User: The surface patch I'm looking at is crowded with lysines, yet acids, tyrosines and an isoleucine sit among them. A binder must offer negative charge in some places, and greasy or hydrogen-bonding groups in others. The target is a radical SAM protein from Brachyspira hyodysenteriae, perhaps only one domain of it.
Target sequence: MGEPLLNKNIYNMIPKANEIANDTVLVTNGSLLTKENSDKLIESNIKTIRISLQGINEEDYYKTCGYKIDFKSFLNNIKYLYENKSKSTKLFLKMPDISINTDERKKYFMNYLKINVII
The starting binder is an antibody Fv, a heavy and a light chain, each numbered straight along its own sequence: VH: EVQLVESGGGLVKPGGSLKLSCAASGFFFRHHAMSWVRQSPEKRLEWVATINEDGSETYYPDSVKGRFTISRDNAKNTLYLQMSSLRSDDTAIYYCTREHSESDAFAYWGQGTILTVSS VL: DIVVTQSPKFMSTSAGDRVSITCKARQDIEDNLNWYQQKPGQSPKLLIYRASLQFTGVPDRFTGSGSGTDFTLTISSVQSEDVADYFCQQDYTKVFTFGAGTKLELK

Modelled complex:
């Protein structure tokens, strides 16, 4: 359980870390980025969020993680965070290397989100 | 969903004053710079004021500087524009806008409120 | 103030045509140019920011290009719902300025 958003105290820790550090970075798989949790992250004034993707569709996630994901809902939650974050917060998506071997799949994903992508 | 609802427009004589309001919902108001943009009867768009997140910085074009004051009440999620020394060329639709999360673009717009300055 | 100049003022085209609208800045503004669409009776909507990045919900047929002083909005296959006024706007400085607009009509 290395997912930091499982720790409910994370939202209180970020403002305190901001007081003493020049940068606060959250690395998450994004699975817990509900509207409610995104609102808490936005309120915390987190400086950098990196979302580590396990794939770019439901099939990728089933093969990688062994469970069915509502991928459309997952992407909509990331889009909600992106559109409602403050301008001072940087958001990065890290795509898995194997998903970039299919240009059509990458193009679909980038067109849906309109977000800068890190490989 | 981001919603911006302007009010307070009307008919004013030259030299008069008027205060516009914009009710904001669907996002964390205090985390975003807000602006007023107007559109003349000839359809020309003109930016007229910007206020940063906590209200500590305000910006105006020379055409309205000294006559217009932008302000915000973050407890009420409300943006204001106090206008004074009004002229006939201030006649326009006034839009409340919220900044884009990644640029200074005007990403979200209200429906507008109409100011008519006429003798 | 940084003046941005749009051309053409008016454009009449057929559905399915490729159209381009230009915006010229009087000085180098890097990629700090945005494009807006305003349909009849509606408020403006952001289409393109930072010269070439599509805002959310914008159809793929809308693309932005250019940097420095010369910028282009391209509609690759015009649809009937694209009848609107189009505006460019620079955000290189905190003194934001708009182009005069381009009215797009269908024949």

Expert: One caution first: the structures and the binding outcomes here are all computed estimates, drawn from predicted interfaces, and nobody has measured them. I'll call the best design at any moment the parent sequence.

User: Step 1 is heavy Phe28 to Asp, in CDR-H1. Phe28 lies against target Asp39 and Ile42. Which way does the edit shift affinity?

Expert: Downward; affinity is predicted to drop, so Phe28 stays. The model finds no reliable placement for the new side chain. A likely reason is charge: aspartate brings a negative group towards target Asp39 and offers Ile42 nothing greasy.

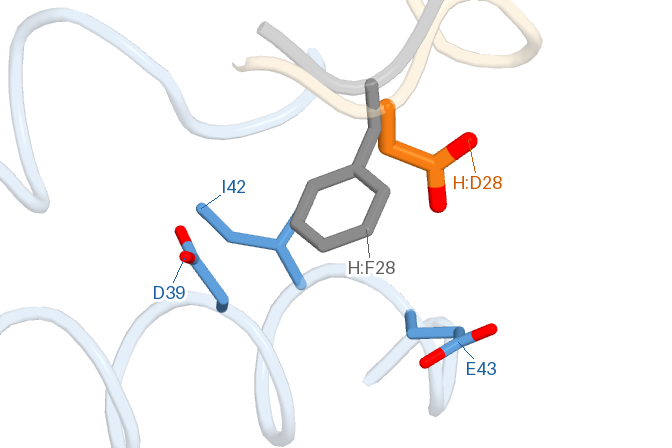
Heavy Phe28 to Asp, with the old side chain gray, the new one orange, and target Asp39, Ile42 and Glu43 blue. The close-ups each come from a single predicted structure, whose polar contacts are dashed; the text goes by what most predictions agree on, which may be fewer bonds.

User: Step 2 is heavy Arg98 to Leu, in CDR-H3. The arginine side chain hydrogen-bonds to the backbone of target Glu83. Does the variant outperform the parent sequence?

Expert: No, it is predicted to underperform, and Arg98 is kept. Leucine's position can't be modelled with confidence, but its side chain cannot hydrogen-bond, which probably costs the link to Glu83.

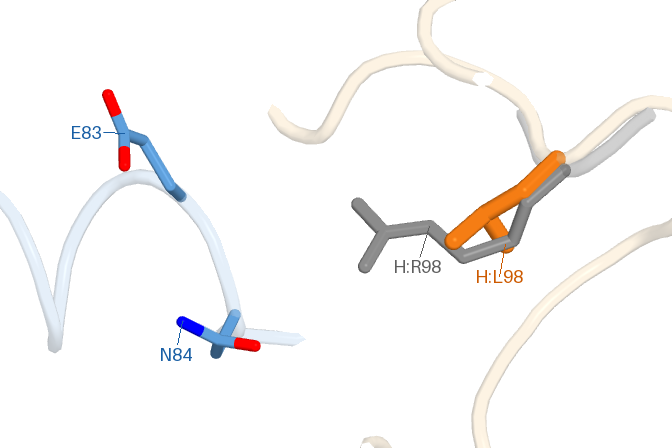
Heavy Arg98 to Leu, beside target Glu83 and Asn84.

User: Step 3 is heavy Glu99 to Arg, also in CDR-H3. Glu99 forms a salt bridge with target Lys87 and rests against it. If the parent sequence acquires this edit, which direction would binding move?

Expert: Downward, most likely, by the prediction; Glu99 remains. The model gives no dependable view of the new arginine. Still, the edit swaps an attraction for two positive charges facing each other, which plausibly explains the drop.

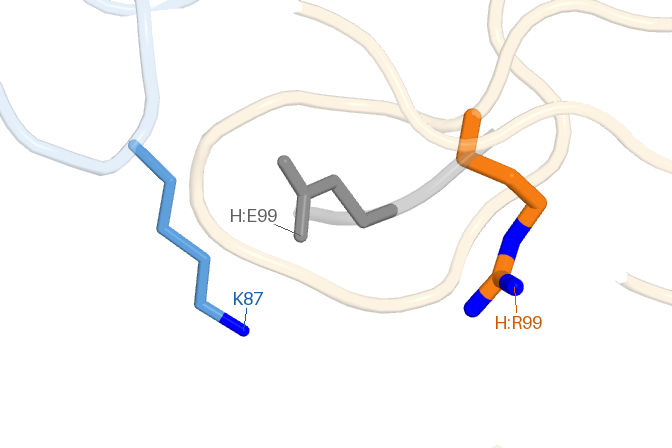
Heavy Glu99 to Arg, beside target Lys87.

User: Step 4 is heavy Ser101 to Glu. The serine side chain hydrogen-bonds to the backbone of target Tyr82, while its own backbone hydrogen-bonds to target Lys85. Which way does affinity go?

Expert: Downward, the model predicts, so Ser101 stays. The glutamate has no trustworthy pose. Negative charge near Lys85 ought to help, so charge is a poor explanation; the greater bulk of glutamate is a likelier one.

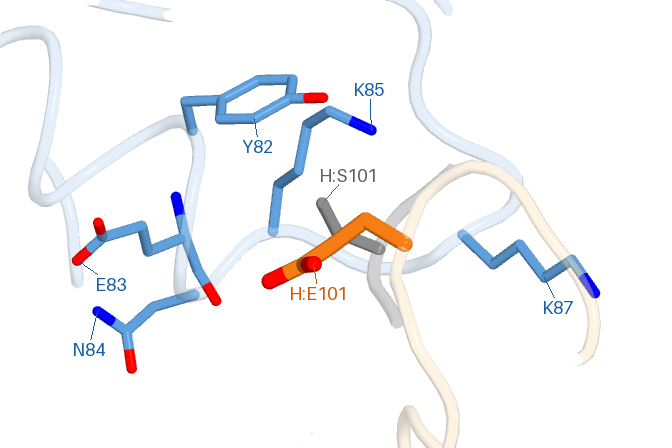
Heavy Ser101 to Glu, beside target Tyr82, Glu83, Asn84, Lys85 and Lys87.

User: Step 5 is heavy His100 to Trp, in the middle of CDR-H3. His100 makes only marginal contact with target Lys87. Does the variant outperform the parent sequence?

Expert: Yes, by a large predicted margin, and Trp100 is carried forward. The tryptophan now lies against target Tyr82 and Glu83. Nearby, Arg98 gains a hydrogen bond to Asn84 and Ser101 settles against Glu83 and Lys85, while heavy His31 loses its hydrogen bond to the backbone of Ile42. The likely gain is a broad aromatic surface where histidine did little.

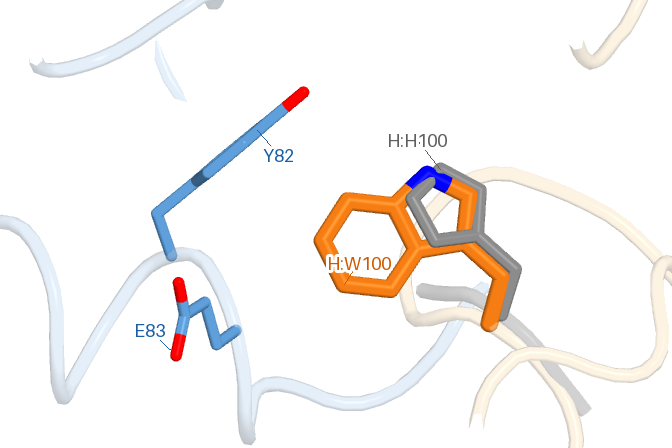
Heavy His100 to Trp, beside target Tyr82 and Glu83.

User: Step 6 returns to heavy Ser101, this time to Val. Ser101 has its two hydrogen bonds, to Tyr82 and Lys85, plus the new contacts with Glu83 and Lys85. Where would binding move?

Expert: Downward, most likely, on the computed ranking; Ser101 is kept. Valine still touches Lys85, but both hydrogen bonds and the Glu83 contact are gone. Heavy Glu102 gains a hydrogen bond to Tyr82, and light Tyr49 loses its own. Valine, like glutamate, is bulkier than serine, which may be the trouble.

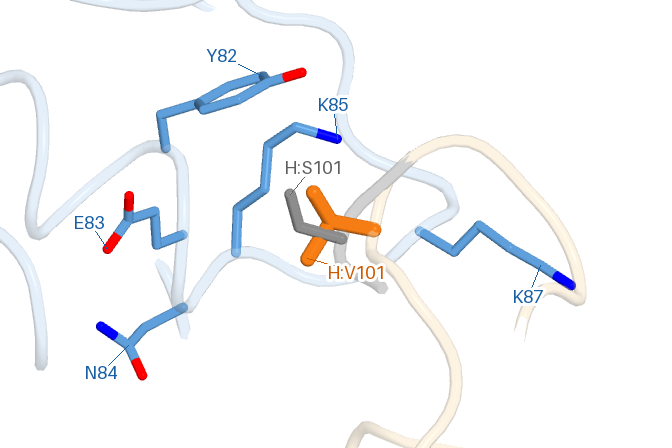
Heavy Ser101 to Val, beside target Tyr82, Glu83, Asn84, Lys85 and Lys87.

User: Step 7 is heavy Trp100 to Ser, replacing the side chain that lies against Tyr82 and Glu83. Which way does affinity shift?

Expert: Downward, and the predicted drop is large, so Trp100 stays. Serine's placement is uncertain, but it is too small to replace the tryptophan's contact surface, which is probably what is missed.

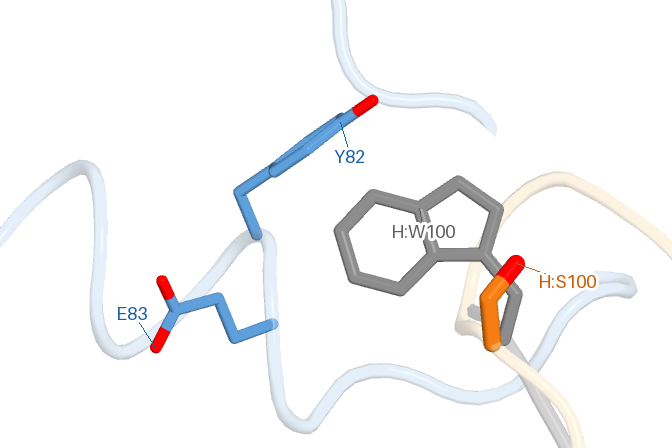
Heavy Trp100 to Ser, beside target Tyr82 and Glu83.

User: Step 8 makes two CDR-H3 edits together: heavy Arg98 to Ile and heavy Ser103 to Pro. Arg98 hydrogen-bonds to the backbone of Glu83 and to Asn84; Ser103 only grazes Lys87. Does the pair outperform the parent sequence?

Expert: No, it is predicted to do far worse, and neither edit is kept. Neither new residue is placed reliably. Isoleucine cannot replace arginine's hydrogen bonds, a likely contributor, but the shares of the two edits can't be separated.

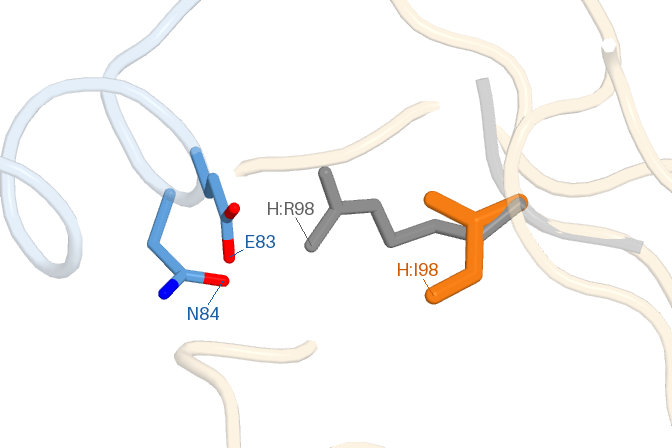
Heavy Arg98 to Ile, laid onto the earlier design's pose, beside target Glu83 and Asn84.

User: Step 9 is heavy His31 to Gly, in CDR-H1. His31 lies against target Ile42 and Glu43. Which direction would binding move?

Expert: Upward, most likely: the variant is predicted to be better, and Gly31 joins the parent sequence. The contacts don't explain it. Glycine comes only marginally near Ser86, and heavy Phe28 lets go of Asp39, so the visible contacts shrink.

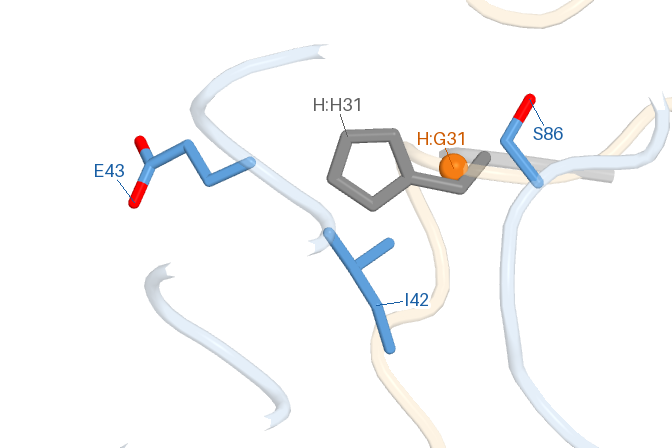
Heavy His31 to Gly, beside target Ile42, Glu43 and Ser86.

User: Step 10 is light Leu53 to Phe, in CDR-L2. Leu53 has no lasting contact with the target. Which way does affinity shift?

Expert: Neither direction; affinity is predicted to stay about the same, and Leu53 is retained. The phenylalanine finds no lasting target contact either, which fits the flat result.

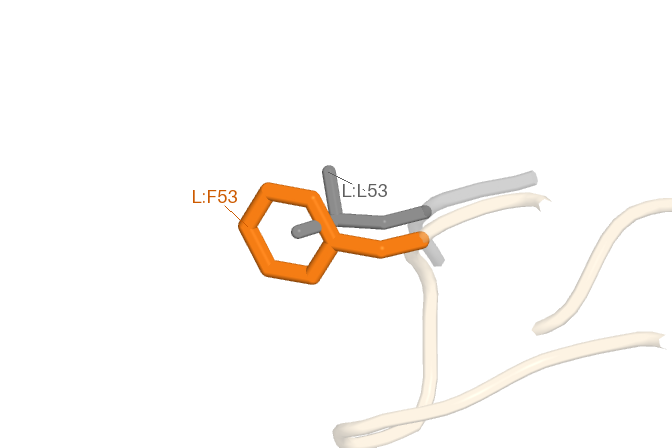
Light Leu53 to Phe, with no target residue close enough to be drawn.

User: Step 11 pairs heavy Phe28 to Pro with heavy Gly31 to His. Phe28 now lies against Ile42 and Glu43, and Gly31 sits at the fringe of Ser86. Does the pair outperform the parent sequence?

Expert: No, the two are predicted to perform about alike, so the parent sequence stands. Proline keeps Ile42 but not Glu43. Histidine regains Ile42 and Glu43, with a hydrogen bond to Glu43. Those extra contacts bring no predicted net gain, and the pair can't show whether one edit offsets the other.

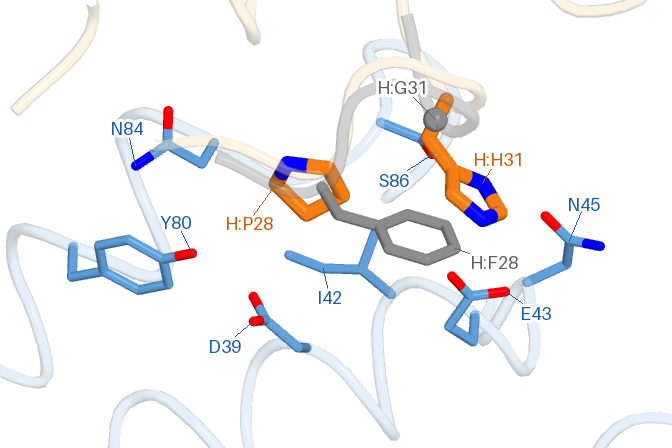
Heavy Phe28 to Pro and Gly31 to His, beside target Asp39, Ile42, Glu43, Asn45, Tyr80, Asn84 and Ser86.

User: Step 12 is heavy Ser101 to Asn. The serine still has both hydrogen bonds and touches Glu83 and Lys85. Where would binding move?

Expert: Downward, most likely, and the predicted fall is large; Ser101 stays. Asparagine keeps both hydrogen bonds and the Lys85 contact but loses Glu83. Elsewhere, heavy Phe27 leaves Asn84 and light Tyr49 loses its hydrogen bond to Tyr82. So hydrogen bonding alone isn't enough here; extra size may again disturb the fit.

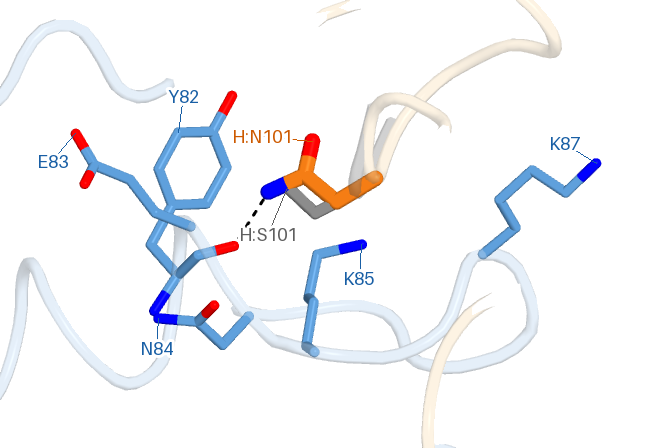
Heavy Ser101 to Asn, beside target Tyr82, Glu83, Asn84, Lys85 and Lys87.

User: Step 13 puts Phe at the same place, heavy Ser101 to Phe, against the same serine contacts. Which way does affinity go?

Expert: Downward, with a large predicted loss, so Ser101 is kept. The phenylalanine has no dependable pose. It is much larger than serine and can't hydrogen-bond through its side chain; size is the explanation that fits every replacement tried here.

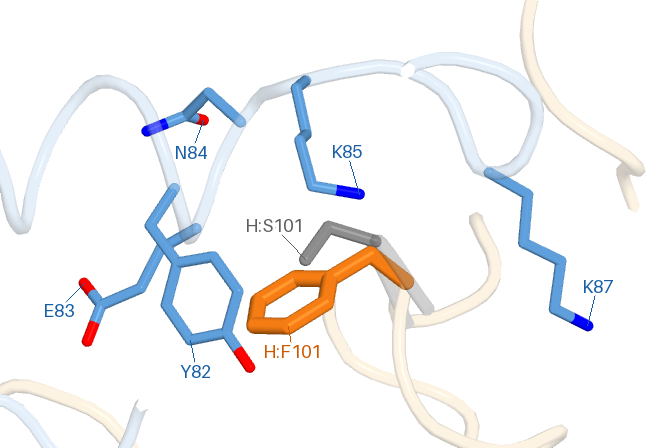
Heavy Ser101 to Phe, beside target Tyr82, Glu83, Asn84, Lys85 and Lys87.

User: Step 14 combines heavy Arg98 to Leu with heavy Ser103 to Arg. Arg98 holds the Glu83 backbone and Asn84; Ser103 is at the edge of Lys87. Does the pair outperform the parent sequence?

Expert: No, it is predicted to be far worse, and both original residues stay. The model places neither replacement confidently. Losing arginine's hydrogen bonds probably hurts, as in step 2, though an added positive charge near Lys87 could contribute too.

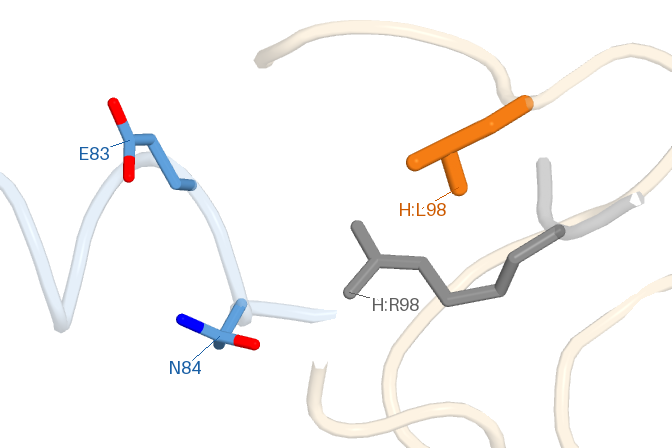
Heavy Arg98 to Leu, beside target Glu83 and Asn84.

User: Step 15 pairs heavy Phe28 to Val with light Tyr49 to Asp, a framework position. Phe28 lies against Ile42 and Glu43; Tyr49 hydrogen-bonds to Tyr82. Which direction would binding move?

Expert: Upward, most likely: the pair is predicted to be better, and both edits are carried forward. Valine touches Asp39, Ile42 and Glu43, while light Asp49 has no lasting target contact. Heavy Arg30 trades its salt bridge with Glu43 for a hydrogen bond to that residue's backbone and close packing, and the backbone of Gly31 hydrogen-bonds to Ser86. Valine's small greasy side chain suits Ile42, but the credit can't be divided between the edits.

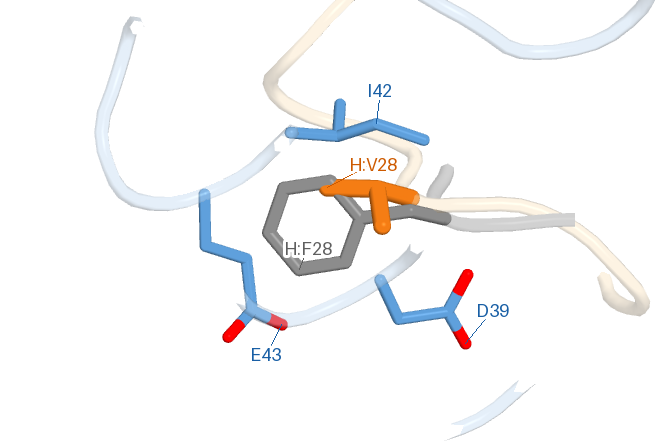
Heavy Phe28 to Val, beside target Asp39, Ile42 and Glu43.

User: Which design is best overall?

Expert: The one from step 15, predicted to be far better than the start. It carries heavy Phe28 to Val, His31 to Gly and His100 to Trp, and light Tyr49 to Asp: VH: EVQLVESGGGLVKPGGSLKLSCAASGFVFRGHAMSWVRQSPEKRLEWVATINEDGSETYYPDSVKGRFTISRDNAKNTLYLQMSSLRSDDTAIYYCTREWSESDAFAYWGQGTILTVSS VL: DIVVTQSPKFMSTSAGDRVSITCKARQDIEDNLNWYQQKPGQSPKLLIDRASLQFTGVPDRFTGSGSGTDFTLTISSVQSEDVADYFCQQDYTKVFTFGAGTKLELK

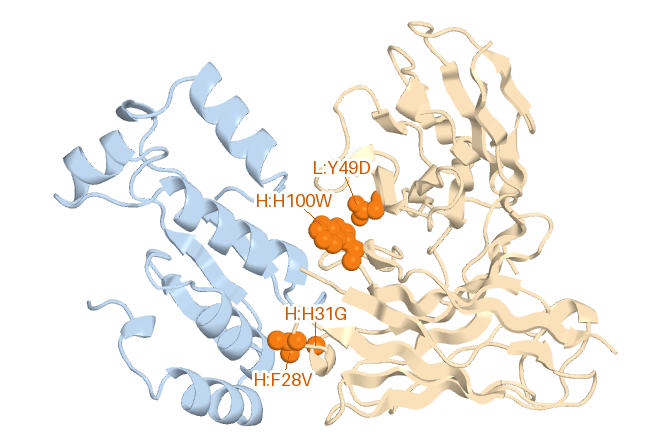
The whole final complex, target pale blue and binder pale orange, with the side chains that differ from the start as orange spheres.

User: So what does this target want from a binder?

Expert: The predictions favor a CDR-H3 that does most of the work. Heavy position 100 wants a large aromatic against Tyr82 and Glu83; both histidine and serine rank far lower. Position 98 wants arginine, for its hydrogen bonds to Glu83 and Asn84, not a greasy side chain. Position 99 wants negative charge for Lys87, never positive. Position 101 wants a small serine; Glu, Val, Asn and Phe all rank lower.

In CDR-H1, position 28 should avoid negative charge near Asp39. Valine looks good there, though it was tested only alongside the light-chain edit. Glycine at 31 is favored over histidine when changed alone, for reasons the contacts don't show.

Other modelled contacts are worth keeping, though no edit tested them: heavy Glu102 with Lys85, heavy Asp104 with Lys87, light Asp60 and Gln54 with Lys114, and light Thr56 with Lys79 and Glu83. Light Lys94 sits near Lys87 with the same charge, an untested weak spot. In short, the predictions favor acids facing the lysines, a broad aromatic by Tyr82, and little bulk at heavy 101.